Designing a minibinder against a Thermoprotei DUF1922 protein

The binder covers a surface where helices of the target lie beside a small group of strands, presenting hydrophobic side chains with polar and charged ones around them. The target is a DUF1922 domain-containing protein from Thermoprotei, and the sequence shown may be a single domain of it.

Target sequence: MLVSARYRCVVCGRVFPKGQGIVLSYGDLTLSFHSSRCASRFFKSLVERVPREELKGYVKKIMEEYEEALSQREKARAKKI

Starting binder, 82 residues: SNAKNLSPAELRAHKERMLSALELMKRFFAPVKVSPDKKANVRRAKRLYRRIRRRVLKPDEYVSKDEVIRYWVKMAKLLSPN

The predicted pose of the binder on its target:
Amino acid sequence: MLVSARYRCVVCGRVFPKGQGIVLSYGDLTLSFHSSRCASRFFKSLVERVPREELKGYVKKIMEEYEEALSQREKARAKKI
Amino acid sequence: SNAKNLSPAELRAHKERMLSALELMKRFFAPVKVSPDKKANVRRAKRLYRRIRRRVLKPDEYVSKDEVIRYWVKMAKLLSPN
């Protein structure tokens, strides 16, 4: 299959192919960032919110919060049609 | 803010916050799975970590949160299989 790996940025929602962006296999999670700016925004969120002993839970929670925000944007766009 | 306007106590408190951010950064990367063929990139990422930590620990040097985050992004790029 010639088209196999496409990633969606957890921060901005842009889709990008293998060979671009930043993709991390974080335990059982995949953290995909379209750009360095998006990765920077995510890491800033971690620094601002996470007590030292709870990091793994906050990584997952913050990923879910960004995904929900993207889902609401997608619903808003579809609604205007 | 401007680093030259910080009192010694303010600079010390800032350094403690940056050391906490660096510990979070180190712990963040612990569960990251890295391809076996990227061992050199792991060594380079560890060198970046030691370098930024050393800079934060210098008595008269101010290292901003944005600079710490830039190192975090550099390490993420090194460890990304993509």

All structures and effects described here are computed, and none is measured. Each variant carries one mutation and is compared with the template, meaning the best design so far.

1. What happens when S80P puts proline in the binder's C-terminal loop? The mutation is predicted to diminish binding sharply. Ser80 rests against target Ile22 and hydrogen-bonds to the backbone of target Val23, whereas the variant has no reliable modelled position. Proline lacks a hydroxyl and restricts the backbone, and either change could unsettle this loop.

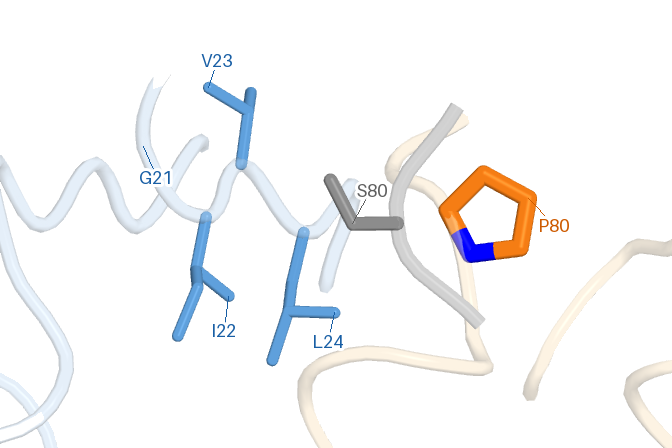
S80P, laid onto the template's pose, near target Ile22 and Val23, with the old side chain gray, the new one orange and target residues blue. Here and below, any dashes link polar atoms that lie close in one sampled model; the text goes by what most predictions agree on, which may be fewer bonds.

2. How does V73K in the binder's helix 3 fare? This variant is expected to be a much weaker binder. Val73 nestles among target Ser36, Ala39, Ser40 and Phe43. Lysine gains a hydrogen bond to Ser40 but leaves Ala39, and binder Arg27 loses its bond to the backbone of target Arg52. The site probably has little room for a long, charged side chain.

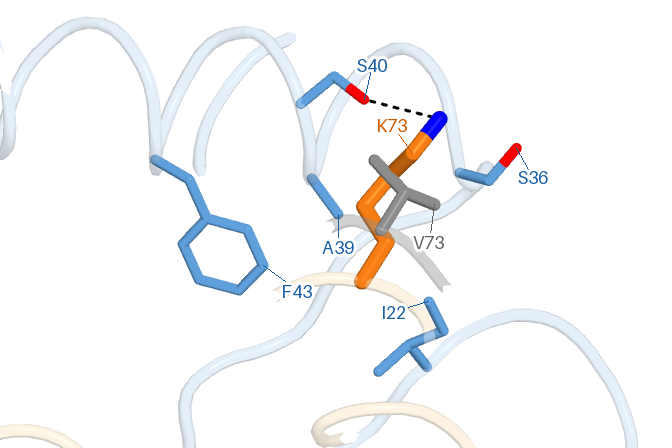
V73K beside target Ser36, Ala39, Ser40 and Phe43.

3. What does F28H do in the binder's helix 1? It is predicted to impair binding. Phe28 reaches into a hydrophobic pocket formed by target Leu24, Tyr26, Leu31, Phe43, Leu46 and Val59. Histidine keeps only Tyr26, which suggests that a smaller, polar ring is a poor substitute.

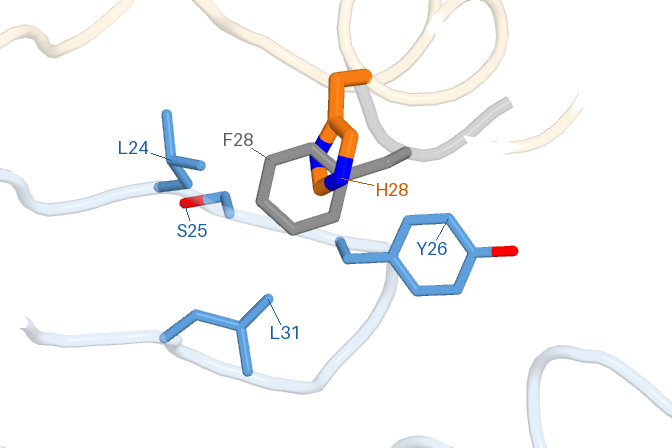
F28H near target Leu24, Tyr26 and Leu31, with the old binder laid onto the new pose.

4. Does F29V, one position along helix 1, make a difference? Binding is predicted to stay about the same. Binder Phe29 only grazes target Leu24, and valine makes no lasting contact, so there seems to be little to lose.

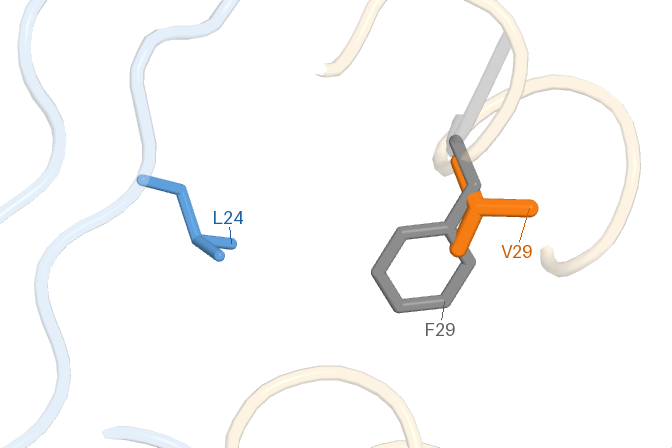
F29V near target Leu24.

5. What comes of K65L in the binder's helix 3? The mutation is predicted to boost binding, and this variant becomes the template. Lys65 forms a salt bridge with target Glu48, while leucine lies against target Val47. Binder Arg27 also gains contact with target Leu55. Covering a hydrophobic side chain may be worth more here than an ion pair that competes with water.

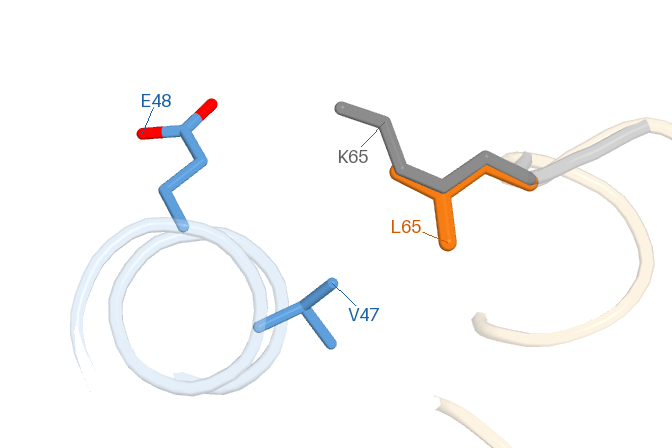
K65L beside target Val47 and Glu48.

6. How does the interface respond to K77V, also in helix 3? The change is computed to be unfavorable. Binder Lys77 touches target Ile22 and hydrogen-bonds to target Ser36, but valine can keep only the Ile22 contact. Binder Leu65 also slips off target Val47, and binder Pro31 loses its backbone bond to target Gly27. Lysine's reach and polar tip may help hold the binder in register.

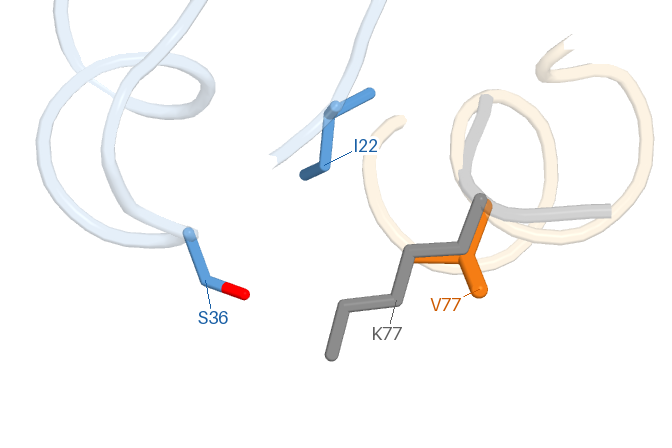
K77V beside target Ile22 and Ser36.

7. What about F29I in the binder's helix 1? Predicted binding is essentially unchanged. Like valine, isoleucine gives up the faint contact with target Leu24, supporting the view that this position adds little to the interface.

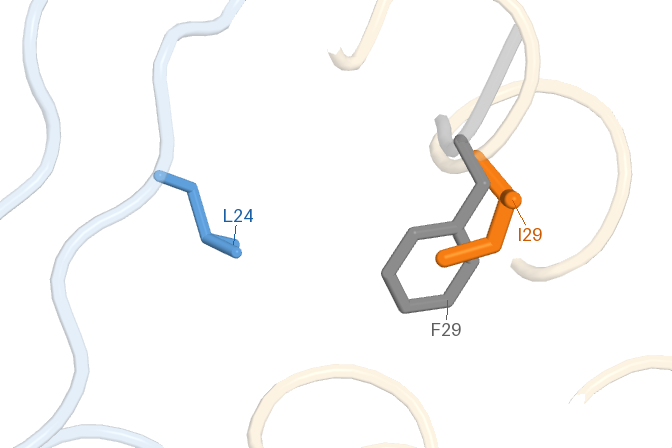
F29I near target Leu24.

8. What is the effect of A76G in the binder's helix 3? A much weaker binder is expected. The methyl group of Ala76 fits against target Leu24 and Phe43, and with glycine the complex cannot be modelled with confidence. Removing the methyl probably leaves a gap, and glycine's flexibility may also loosen the helix.

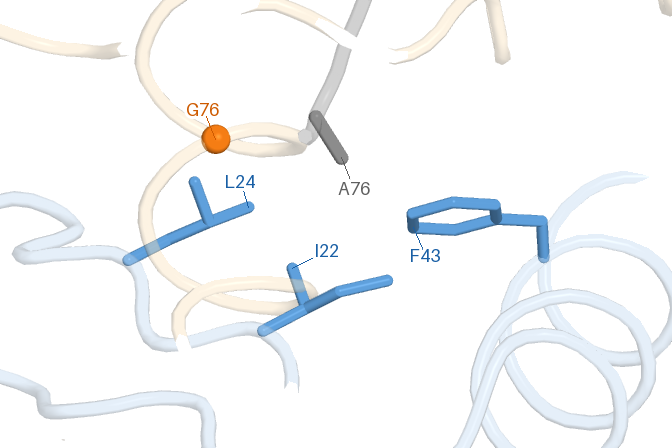
A76G, laid onto the template's pose, near target Ile22, Leu24 and Phe43.

9. Where does P31G, at the end of the binder's helix 1, lead? It is computed to be roughly neutral. Glycine loses proline's contact with target Tyr26 but keeps the backbone hydrogen bond to target Gly27. The proline ring itself appears dispensable.

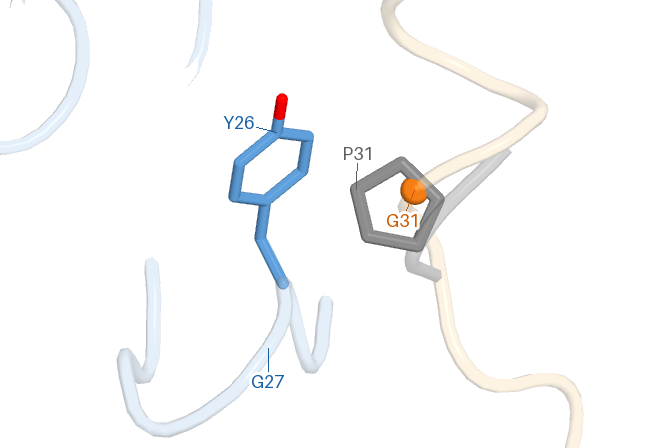
P31G beside target Tyr26 and Gly27.

10. Does I69L in the binder's helix 3 alter anything? No clear change in binding is predicted. Ile69 lies against target Ser40, Phe43 and Lys44, and leucine retains Phe43 and Lys44. The salt bridge from binder Asp66 to Lys44 also disappears, so neither it nor the Ser40 contact looks essential.

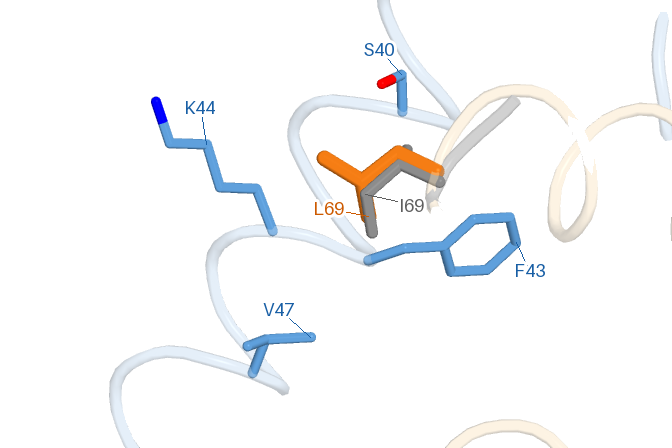
I69L beside target Ser40, Phe43, Lys44 and Val47.

11. How does P31E play out at the end of helix 1? It is predicted to improve binding and is carried forward with K65L in the new template. Binder Glu31 preserves the contact with target Tyr26 and the backbone bond to target Gly27, and it also reaches target Lys56 to form a salt bridge. Since glycine here is computed to be neutral, the gain probably comes from the glutamate side chain rather than from removing proline.

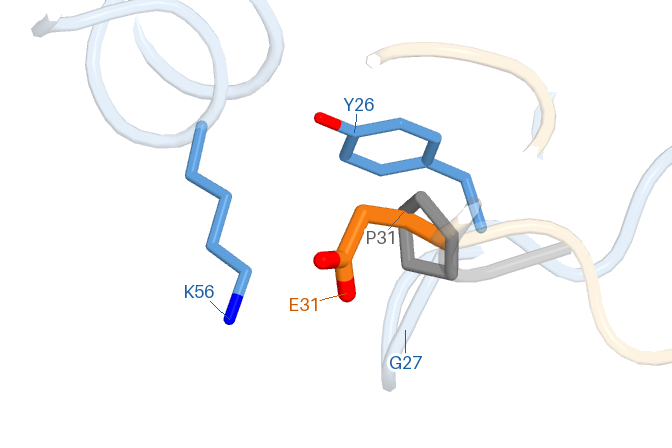
P31E beside target Tyr26, Gly27 and Lys56.

12. What follows from N82L at the binder's C-terminus? The variant is expected to bind about as well as the template. Asn82 touches target Tyr7, Lys18 and Val23 and hydrogen-bonds to the backbone of target Gly19 and Gln20, while leucine merely brushes Lys18. The contacts do not explain so mild a result, though a mobile chain end may contribute less than it appears to.

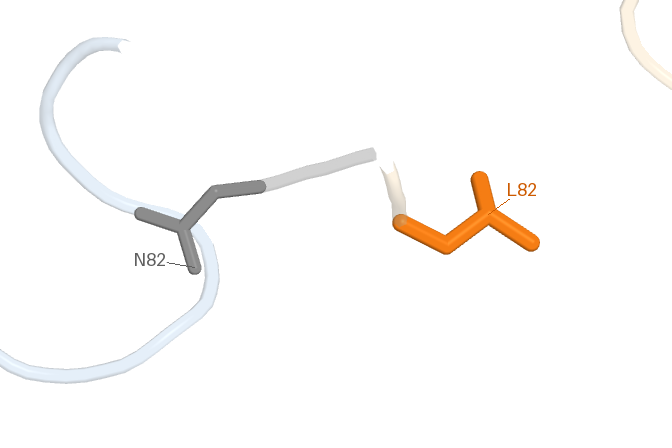
N82L, with the old binder laid onto the new pose and no target residue close enough to draw.

13. What does F28S bring to helix 1? Binding is predicted to be severely impaired. Serine at binder position 28 only skims target Tyr26 and leaves the rest of the phenylalanine's pocket. Being both small and polar, it presumably cannot fill this hydrophobic space.

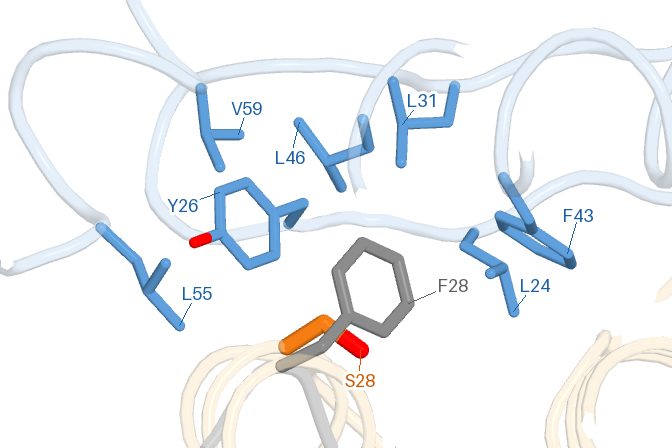
F28S near target Leu24, Tyr26, Leu31, Phe43, Leu46, Leu55 and Val59.

14. What happens with V32P in the loop after the binder's helix 1? The mutation is computed to be highly unfavorable. Val32 has only glancing contact with target Leu24, Ser25 and Tyr26, and proline has none that persists. Its neighbors, binder Glu31 and Lys33, lose their backbone hydrogen bonds to target Gly27 and Ser25 respectively. Proline probably bends the loop out of the shape needed to pair with the target's strand edge.

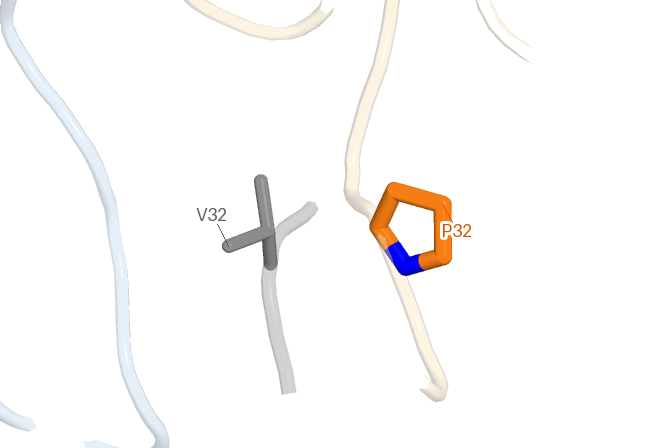
V32P, with the old binder laid onto the new pose and no target residue near enough to show.

15. How does F28M fare in helix 1? This variant is expected to be a weaker binder. Methionine keeps target Tyr26 and Phe43 but misses target Leu24, Leu31, Leu46 and Val59. Taken with histidine and serine, this suggests that the pocket needs both the bulk and the nonpolar character of phenylalanine.

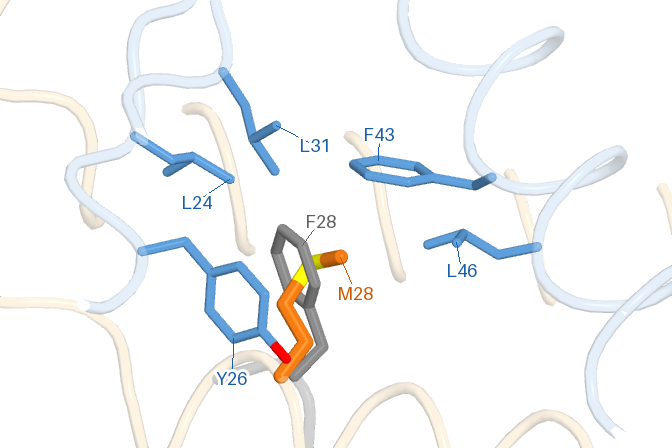
F28M near target Leu24, Tyr26, Leu31, Phe43 and Leu46.

16. What does A76E do in the binder's helix 3? It is predicted to diminish binding greatly. Glutamate still touches target Leu24 and Phe43, but binder Phe28 loses target Leu46 and binder Val73 loses Phe43. A larger, charged group probably crowds this hydrophobic spot. With glycine also computed to be very unfavorable, alanine seems closely matched to the space.

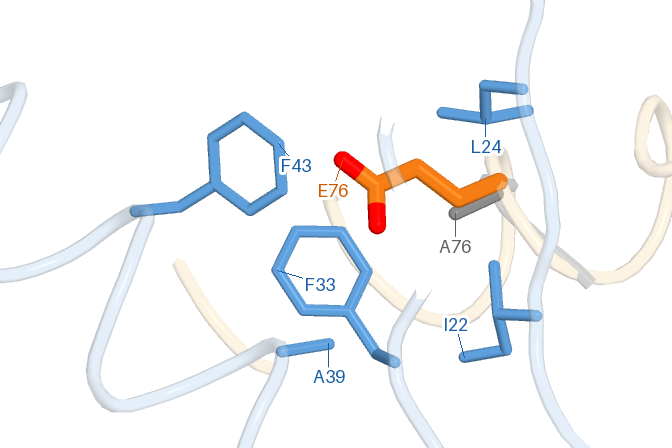
A76E near target Ile22, Leu24, Phe33, Ala39 and Phe43.

The best design overall is K65L+P31E. It is expected to be a much stronger binder than the starting design, and its interface is modelled with confidence.

Final sequence: SNAKNLSPAELRAHKERMLSALELMKRFFAEVKVSPDKKANVRRAKRLYRRIRRRVLKPDEYVSLDEVIRYWVKMAKLLSPN

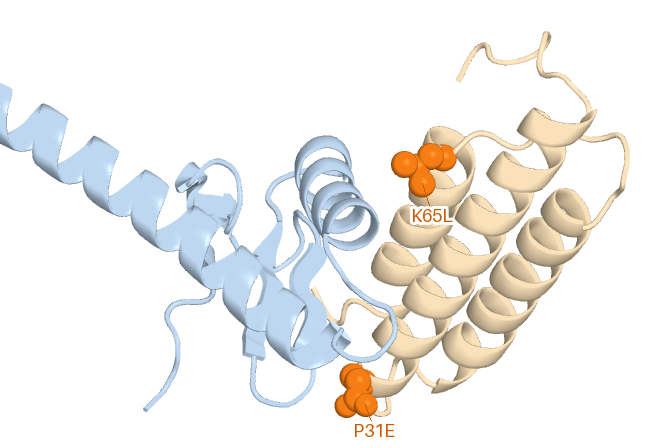
The final complex, with the target pale blue, the binder pale orange and the side chains of Glu31 and Leu65 as orange spheres.

The predictions favor a closely fitted hydrophobic center. On the binder, that means phenylalanine at 28 for the pocket between target Tyr26 and Phe43, compact valine at 73, and alanine at 76 against target Leu24 and Phe43. Either isoleucine or leucine serves at 69. Binder Leu24 and Trp72 also cover target Leu46 and Val47, although neither is varied here.

Around that center, the predictions favor leucine at binder position 65 for target Val47, glutamate at 31 for target Lys56, lysine at 77 for target Ser36, and serine at 80 for the backbone of target Val23. The binder's segment from 31 to 33 appears to need its backbone pairing with target Ser25 and Gly27, while positions 29 and 82 tolerate the replacements tried. The changes to avoid, by these predictions, are smaller or more polar side chains at 28, long charged ones at 73 or 76, glycine at 76, valine at 77, and proline at 32 or 80.